# Mutating a nanobody against a Paraburkholderia lacunae protein

The starting design is a nanobody that lies across a mostly helical surface of a cytoplasmic protein from Paraburkholderia lacunae. All structures and binding effects here come from computation, and none is a laboratory measurement.

Target: MIEDRDLALEVSNRMLKINASIDDSIIFVQQHCSVEEIERFKMAMGEVMYKVFEEALIPIYKKHPDLVPKGQRVSGIND

Starting nanobody: QVQLVESGGGLVQAGGTLKLSCAASGSISDLVRMAWYRQAPGKQRELVASIRIGGRTEYADSVKGRFTISKDNAENTLYLRMNSLKPEDTAVYYCKAEKVDATTLVAYWGQGTQVTVSS

Modelled complex:
Amino acid sequence: MIEDRDLALEVSNRMLKINASIDDSIIFVQQHCSVEEIERFKMAMGEVMYKVFEEALIPIYKKHPDLVPKGQRVSGIND
Amino acid sequence: QVQLVESGGGLVQAGGTLKLSCAASGSISDLVRMAWYRQAPGKQRELVASIRIGGRTEYADSVKGRFTISKDNAENTLYLRMNSLKPEDTAVYYCKAEKVDATTLVAYWGQGTQVTVSS
């Protein structure tokens, strides 16, 4: 994906921040919305987070496996 | 946790049809992708077909037009309909399910079901 390790690290951190914001939004929905709305939103946002892994994070980690955050599992990389 | 149990494997003659099932149970409401993989003796495990929670499917080139992946959301069961089977399709077929969160993509696997295609 990205050859330079320092740039790959920066991009990967930006992608993780996007997923963290999505996760924060799920938490907000869980606290304020109906069970049906929670289920729909979690399913939809799961697709988005998966796409961030598929299109950005996994290609970066295949080139730079040491960038996977310590203690985290990523299917196809360190499983 | 997620448990996956495959069934429907067996012995079939070339040109025949089989339908594999994978029953999913446990904490399954947040699965984002399910897939079938296969592993023939002496070979690496390979993707056969996958389906995303939104319904989008992918197929290996070697099975396109012969195999169909589908999911019954009410029964939480993944299917693989295999038509026009060839001896080369002989393998153990595994069900895979994936969950995602902000920092992890976690895979769960079934025990596998044997498919043997005789010539």

Numbering runs sequentially along each chain rather than following an antibody scheme. In CDR1, Val32 and Arg33 rest on the target's Tyr50. In CDR2, Arg52 forms salt bridges with target Glu47 and Glu54. CDR3 reaches from the target's Asn19 and Asp23, across Met49 and Phe53, to its Gln72–Ser75 loop. Each round mutates the best design so far, the incumbent.

## Round 1: L105E

L105E likely makes the binder far looser than the incumbent, by prediction. Leu105 sits against target Tyr50, Phe53 and Ser75, and its backbone hydrogen-bonds to those of Arg73 and Ser75. With glutamate, no reliable pose emerges. Burying a charge beside two aromatic rings is probably too costly, so Leu105 stays.

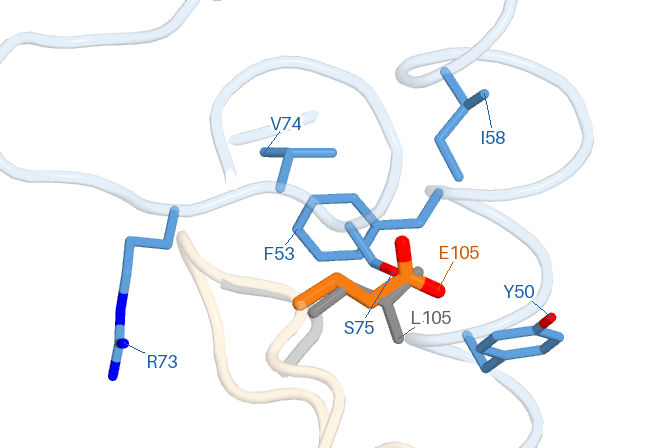
L105E near target Tyr50, Phe53 and Ser75, with the old side chain gray, the new one orange and target residues blue. Dashes in these pictures mark polar contacts in a single prediction; a bond that most other predictions lack is treated as absent in the text.

## Round 2: R33L

With R33L, the predicted association seems to hold. Leucine keeps arginine's contact with target Tyr50 but loses its hydrogen bond to that residue. The binder's Glu98 bonds to Tyr50 instead, which may compensate. The mutation is not kept.

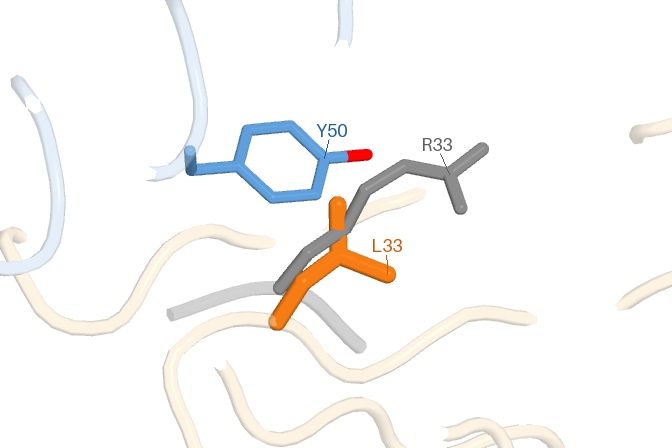
R33L beside target Tyr50.

## Round 3: V32P

Here's my read on V32P: probably a loss in predicted affinity. Valine touches target Gly46 and Tyr50, while proline reaches only Tyr50. Glu98 takes over Arg33's hydrogen bond to Tyr50, and Arg52 no longer rests on target Glu47. Proline may constrain CDR1 awkwardly, and Val32 stays.

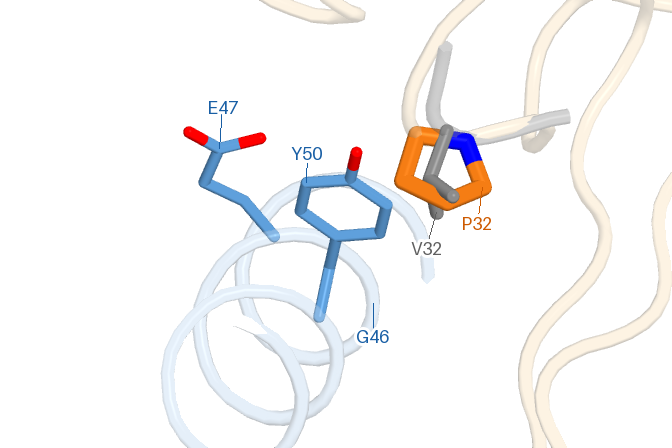
V32P with target Gly46, Glu47 and Tyr50.

## Round 4: A102P

A102P is predicted to make the binder tighter, and it joins the incumbent. Proline keeps alanine's contacts with target Asn19 and Asp23 but gives up Ala20. Elsewhere, Lys96 gains a salt bridge with target Asp79, Glu98 settles against Ser75, and Thr104 bonds to the Arg73 backbone. Leu105 loses its own bond to Arg73, and Thr103 eases off target Gln72. I infer that proline stiffens CDR3 in a useful shape.

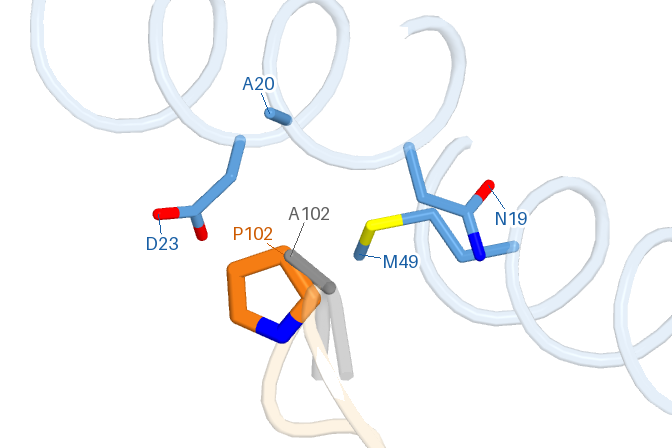
A102P among target Asn19, Ala20, Asp23 and Met49.

## Round 5: T104F

With T104F, the modelled association seems to deteriorate sharply. Threonine hydrogen-bonds to target Gln72 and the Arg73 backbone, whereas phenylalanine only leans on Gln72. The missing hydroxyl and the added bulk are both plausible causes. Thr104 stays.

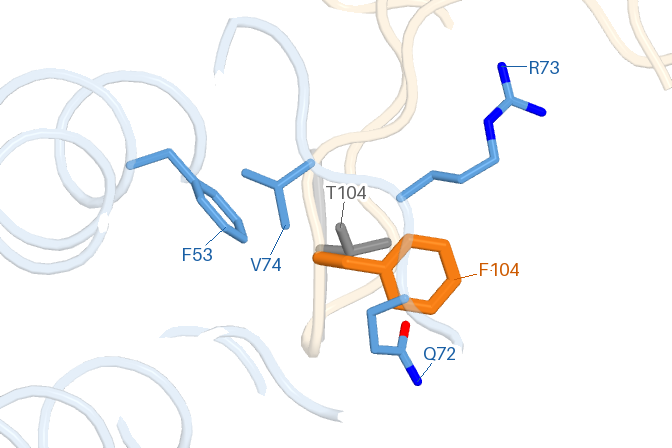
T104F near target Gln72, Arg73 and Val74.

## Round 6: V100Y

My read on V100Y is a large drop in predicted affinity. Valine fits against target Met49 and Phe53. Tyrosine keeps Met49 and bonds to the backbone of Met49 and Tyr50, but loses Phe53. The binder's Asp101 and Thr103 find new contacts, while Val32 comes off target Gly46 and Tyr50. The ring probably displaces the binder, so Val100 stays.

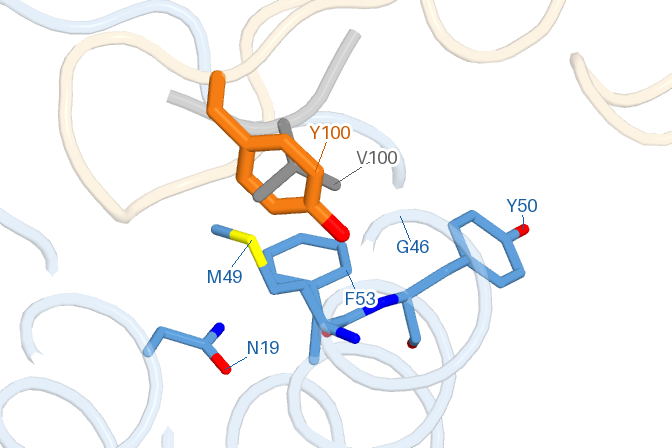
V100Y among target Gly46, Met49, Tyr50 and Phe53.

## Round 7: D101F

D101F likely gives a tighter binder in the prediction, and it is carried forward. Both side chains only graze target Phe53, so direct contact doesn't explain the gain. The backbone of Pro102 does gain a hydrogen bond to target Asn19. A subtle change in loop shape, or removing a charge near an acidic target, may help.

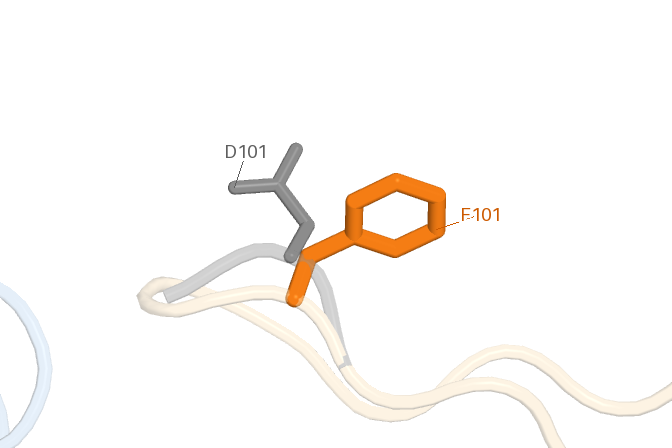
D101F, with no target residue near enough to be drawn.

## Round 8: K96P

With K96P, the computed association seems to weaken. Lysine hydrogen-bonds to target Ser75, while proline makes no lasting contact. Glu98 also slips from its seat against Ser75, and the binder's Ile53 and Gly54 lose contacts with target Glu47. Proline may disturb the base of CDR3 as well as removing a donor. Lys96 stays.

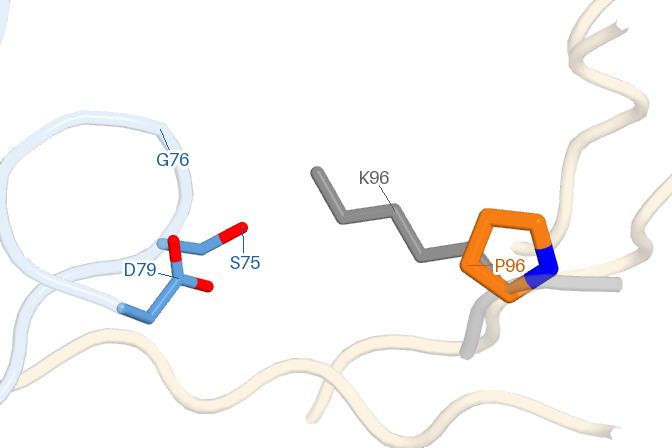
K96P near target Ser75, Gly76 and Asp79.

## Round 9: D30S

For D30S, my read is no real difference in predicted affinity. Neither side chain at this CDR1 position engages the target consistently, which probably explains the indifference. Asp30 stays.

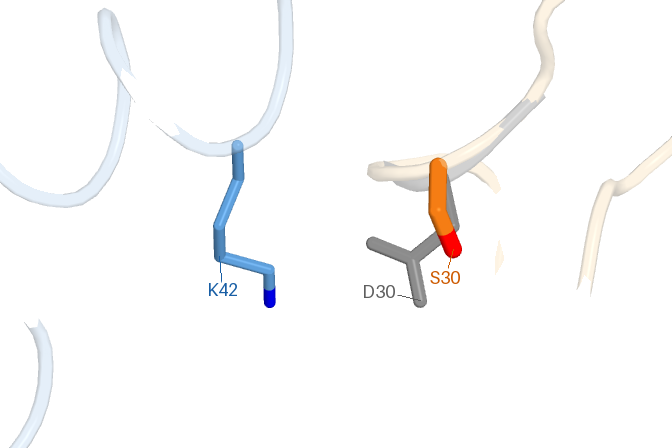
D30S with target Lys42.

## Round 10: R33Y + T103I + A107G

R33Y + T103I + A107G is expected to make the binder looser. Tyr33 touches target Tyr50 without arginine's hydrogen bond, and Glu98 bonds there instead. Ile103 presses on target Leu16 and Gln72, which threonine only skims. Gly107 gives up most of alanine's contact with target Ser75 and Asp79. Thr104 also eases off Gln72, and Gly54 loses its bond to target Glu47. No single mutation can be blamed, and none is kept.

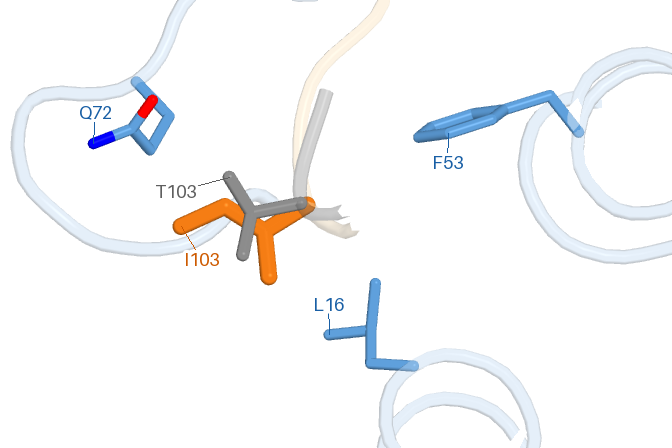
T103I with target Leu16, Phe53 and Gln72.

## Round 11: E98W

With E98W, the predicted association seems to deteriorate. Glutamate touches and hydrogen-bonds to target Ser75, and tryptophan trades that for contact with Tyr50. Thr103 gains contacts, but Arg52's salt bridge and Gly54's bond to target Glu47 both go. Extra aromatic surface apparently doesn't repay the polar losses. Glu98 stays.

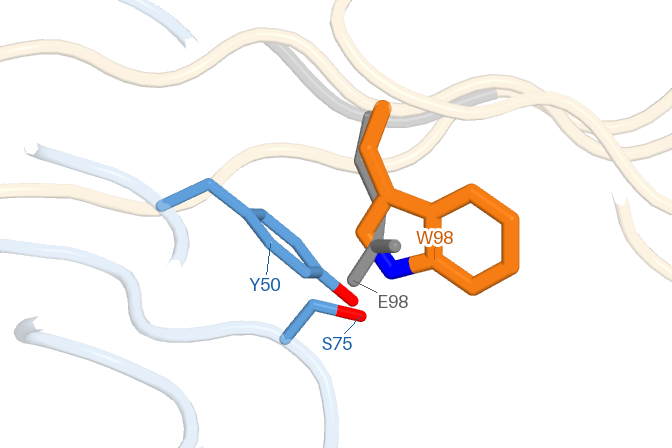
E98W with target Tyr50 and Ser75.

## Round 12: F101Y

Here's my read on F101Y: probably no real change in predicted affinity. Either ring just brushes target Phe53, and the added hydroxyl finds no partner on the target. Thr104 rests less on target Gln72, with no evident cost. Phe101 stays.

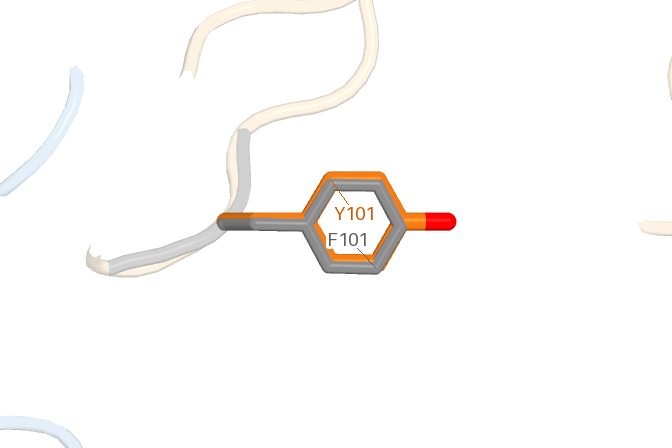
F101Y, with no target residue in drawing range.

## Round 13: I53G + L105I + V106W

I53G + L105I + V106W likely leaves the binder neither tighter nor looser, by prediction. Gly53 gives up isoleucine's contacts with target Met43 and Glu47, but its backbone bonds to Glu47 in place of Gly54's. Ile105 keeps leucine's contacts. Trp106 grazes target Arg73, where valine grazes Ser75. Glu98 gains a hydrogen bond and close contact with target Tyr50. Gains and losses may cancel, and the incumbent is unchanged.

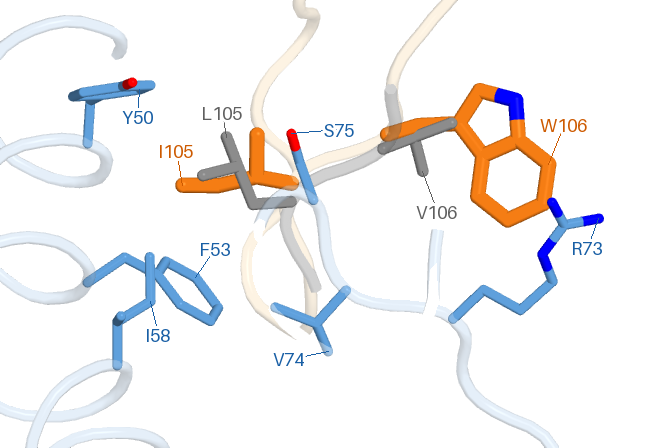
L105I and V106W near target Tyr50, Phe53, Arg73 and Ser75.

## Round 14: E98D

With E98D, the modelled association seems to weaken. Aspartate keeps the hydrogen bond to target Ser75 but no longer lies against it, and Gly54 loses its bond to target Glu47. Since the charge is the same, glutamate's extra reach probably matters. Glu98 stays.

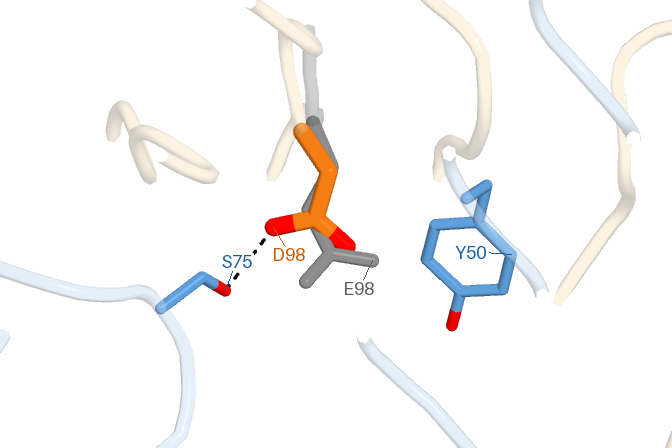
E98D with target Tyr50 and Ser75.

## Round 15: I53G + L105I + V106L

My read on I53G + L105I + V106L is a probable gain in predicted affinity, and all three are carried forward. Gly53 has only faint contact with target Met43 and Glu47, Ile105 preserves leucine's contacts, and Leu106 skims target Arg73 and Ser75. Glu98 again engages target Tyr50, while Gly54 loses its Glu47 bond and Val100 leaves target Phe53.

Only position 106 differs from round 13, so leucine is favored over tryptophan in this background, though their light contacts don't show why. The gain over the incumbent belongs to the set.

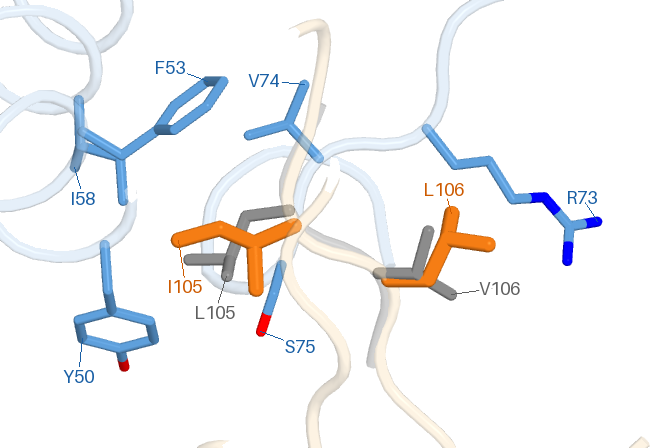
L105I and V106L near target Tyr50, Phe53, Arg73 and Ser75.

## Round 16: T104L

T104L is predicted to make the binder much looser. Leucine still touches target Gln72 but loses the bond to the Arg73 backbone. Lys96's salt bridge with target Asp79 goes too, as does Glu98's close fit against Tyr50 and Ser75. New contacts from Gly53, Val100 and Thr103 don't make up for it. Together with T104F, this suggests the site needs a small hydroxyl-bearing residue. Thr104 stays.

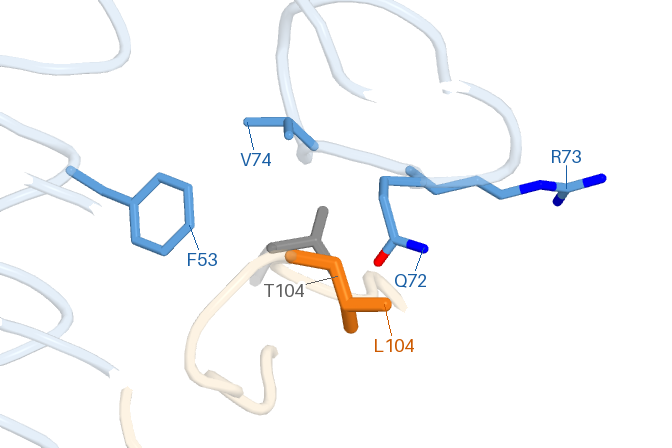
T104L near target Gln72, Arg73 and Val74.

## Round 17: P102L

With P102L, the computed association seems to deteriorate badly. Proline nestles against target Asn19, Asp23 and Met49, with a backbone bond to Asn19. Leucine merely grazes Asp23 and Met49, while Val100 comes off target Gly46 and Thr104 eases off Gln72. Since proline also outperforms alanine, its compact, rigid ring probably sets the loop's shape. Pro102 stays.

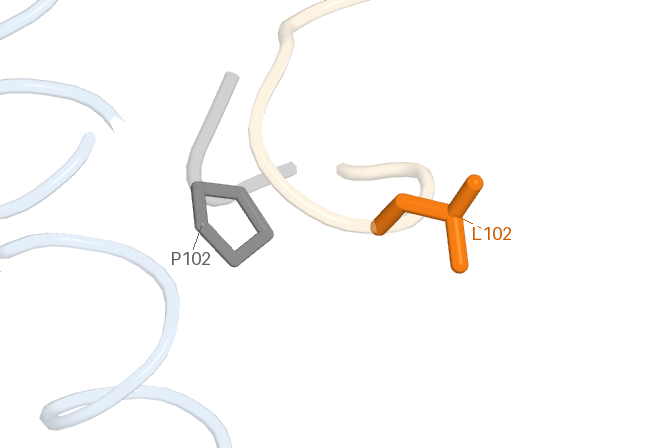
P102L, with the old binder laid onto the new pose and no target residue near enough to be drawn.

## The resulting design

The overall best comes from round 15 and carries I53G + D101F + A102P + L105I + V106L. It is predicted to bind far better than the start, with a confidently modelled interface.

Final nanobody: QVQLVESGGGLVQAGGTLKLSCAASGSISDLVRMAWYRQAPGKQRELVASIRGGGRTEYADSVKGRFTISKDNAENTLYLRMNSLKPEDTAVYYCKAEKVFPTTILAYWGQGTQVTVSS

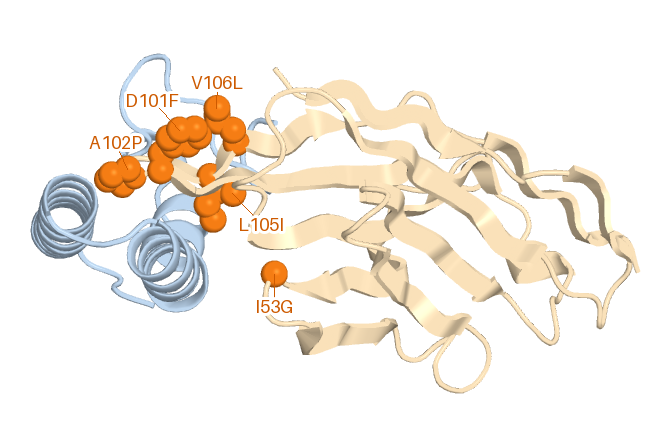
The whole final complex, with the target pale blue, the binder pale orange and side chains that differ from the start as orange spheres.

## What this target wants

The predictions favor an interface carried mainly by CDR3. They prefer compact Val100 against target Gly46, Met49 and Tyr50, rigid Pro102 by Asn19 and Asp23, and leucine or isoleucine at 105 against Tyr50 and Phe53. Position 101 does better with an aromatic than with aspartate, despite little contact.

The target's loop favors polar partners: Thr104 for the Arg73 backbone, Lys96 for Ser75 and Asp79, and full-length Glu98 bridging Ser75 and Tyr50. Outside CDR3, Val32 and Arg33 cover target Tyr50, and Arg52 pairs with Glu47 and Glu54, though it is never varied. Serine at 30 and leucine at 33 appear tolerated.

The predictions argue against a negative charge at 105, bulky replacements at 98, 100, 102 or 104, a shorter acid at 98, and proline at 32 or 96.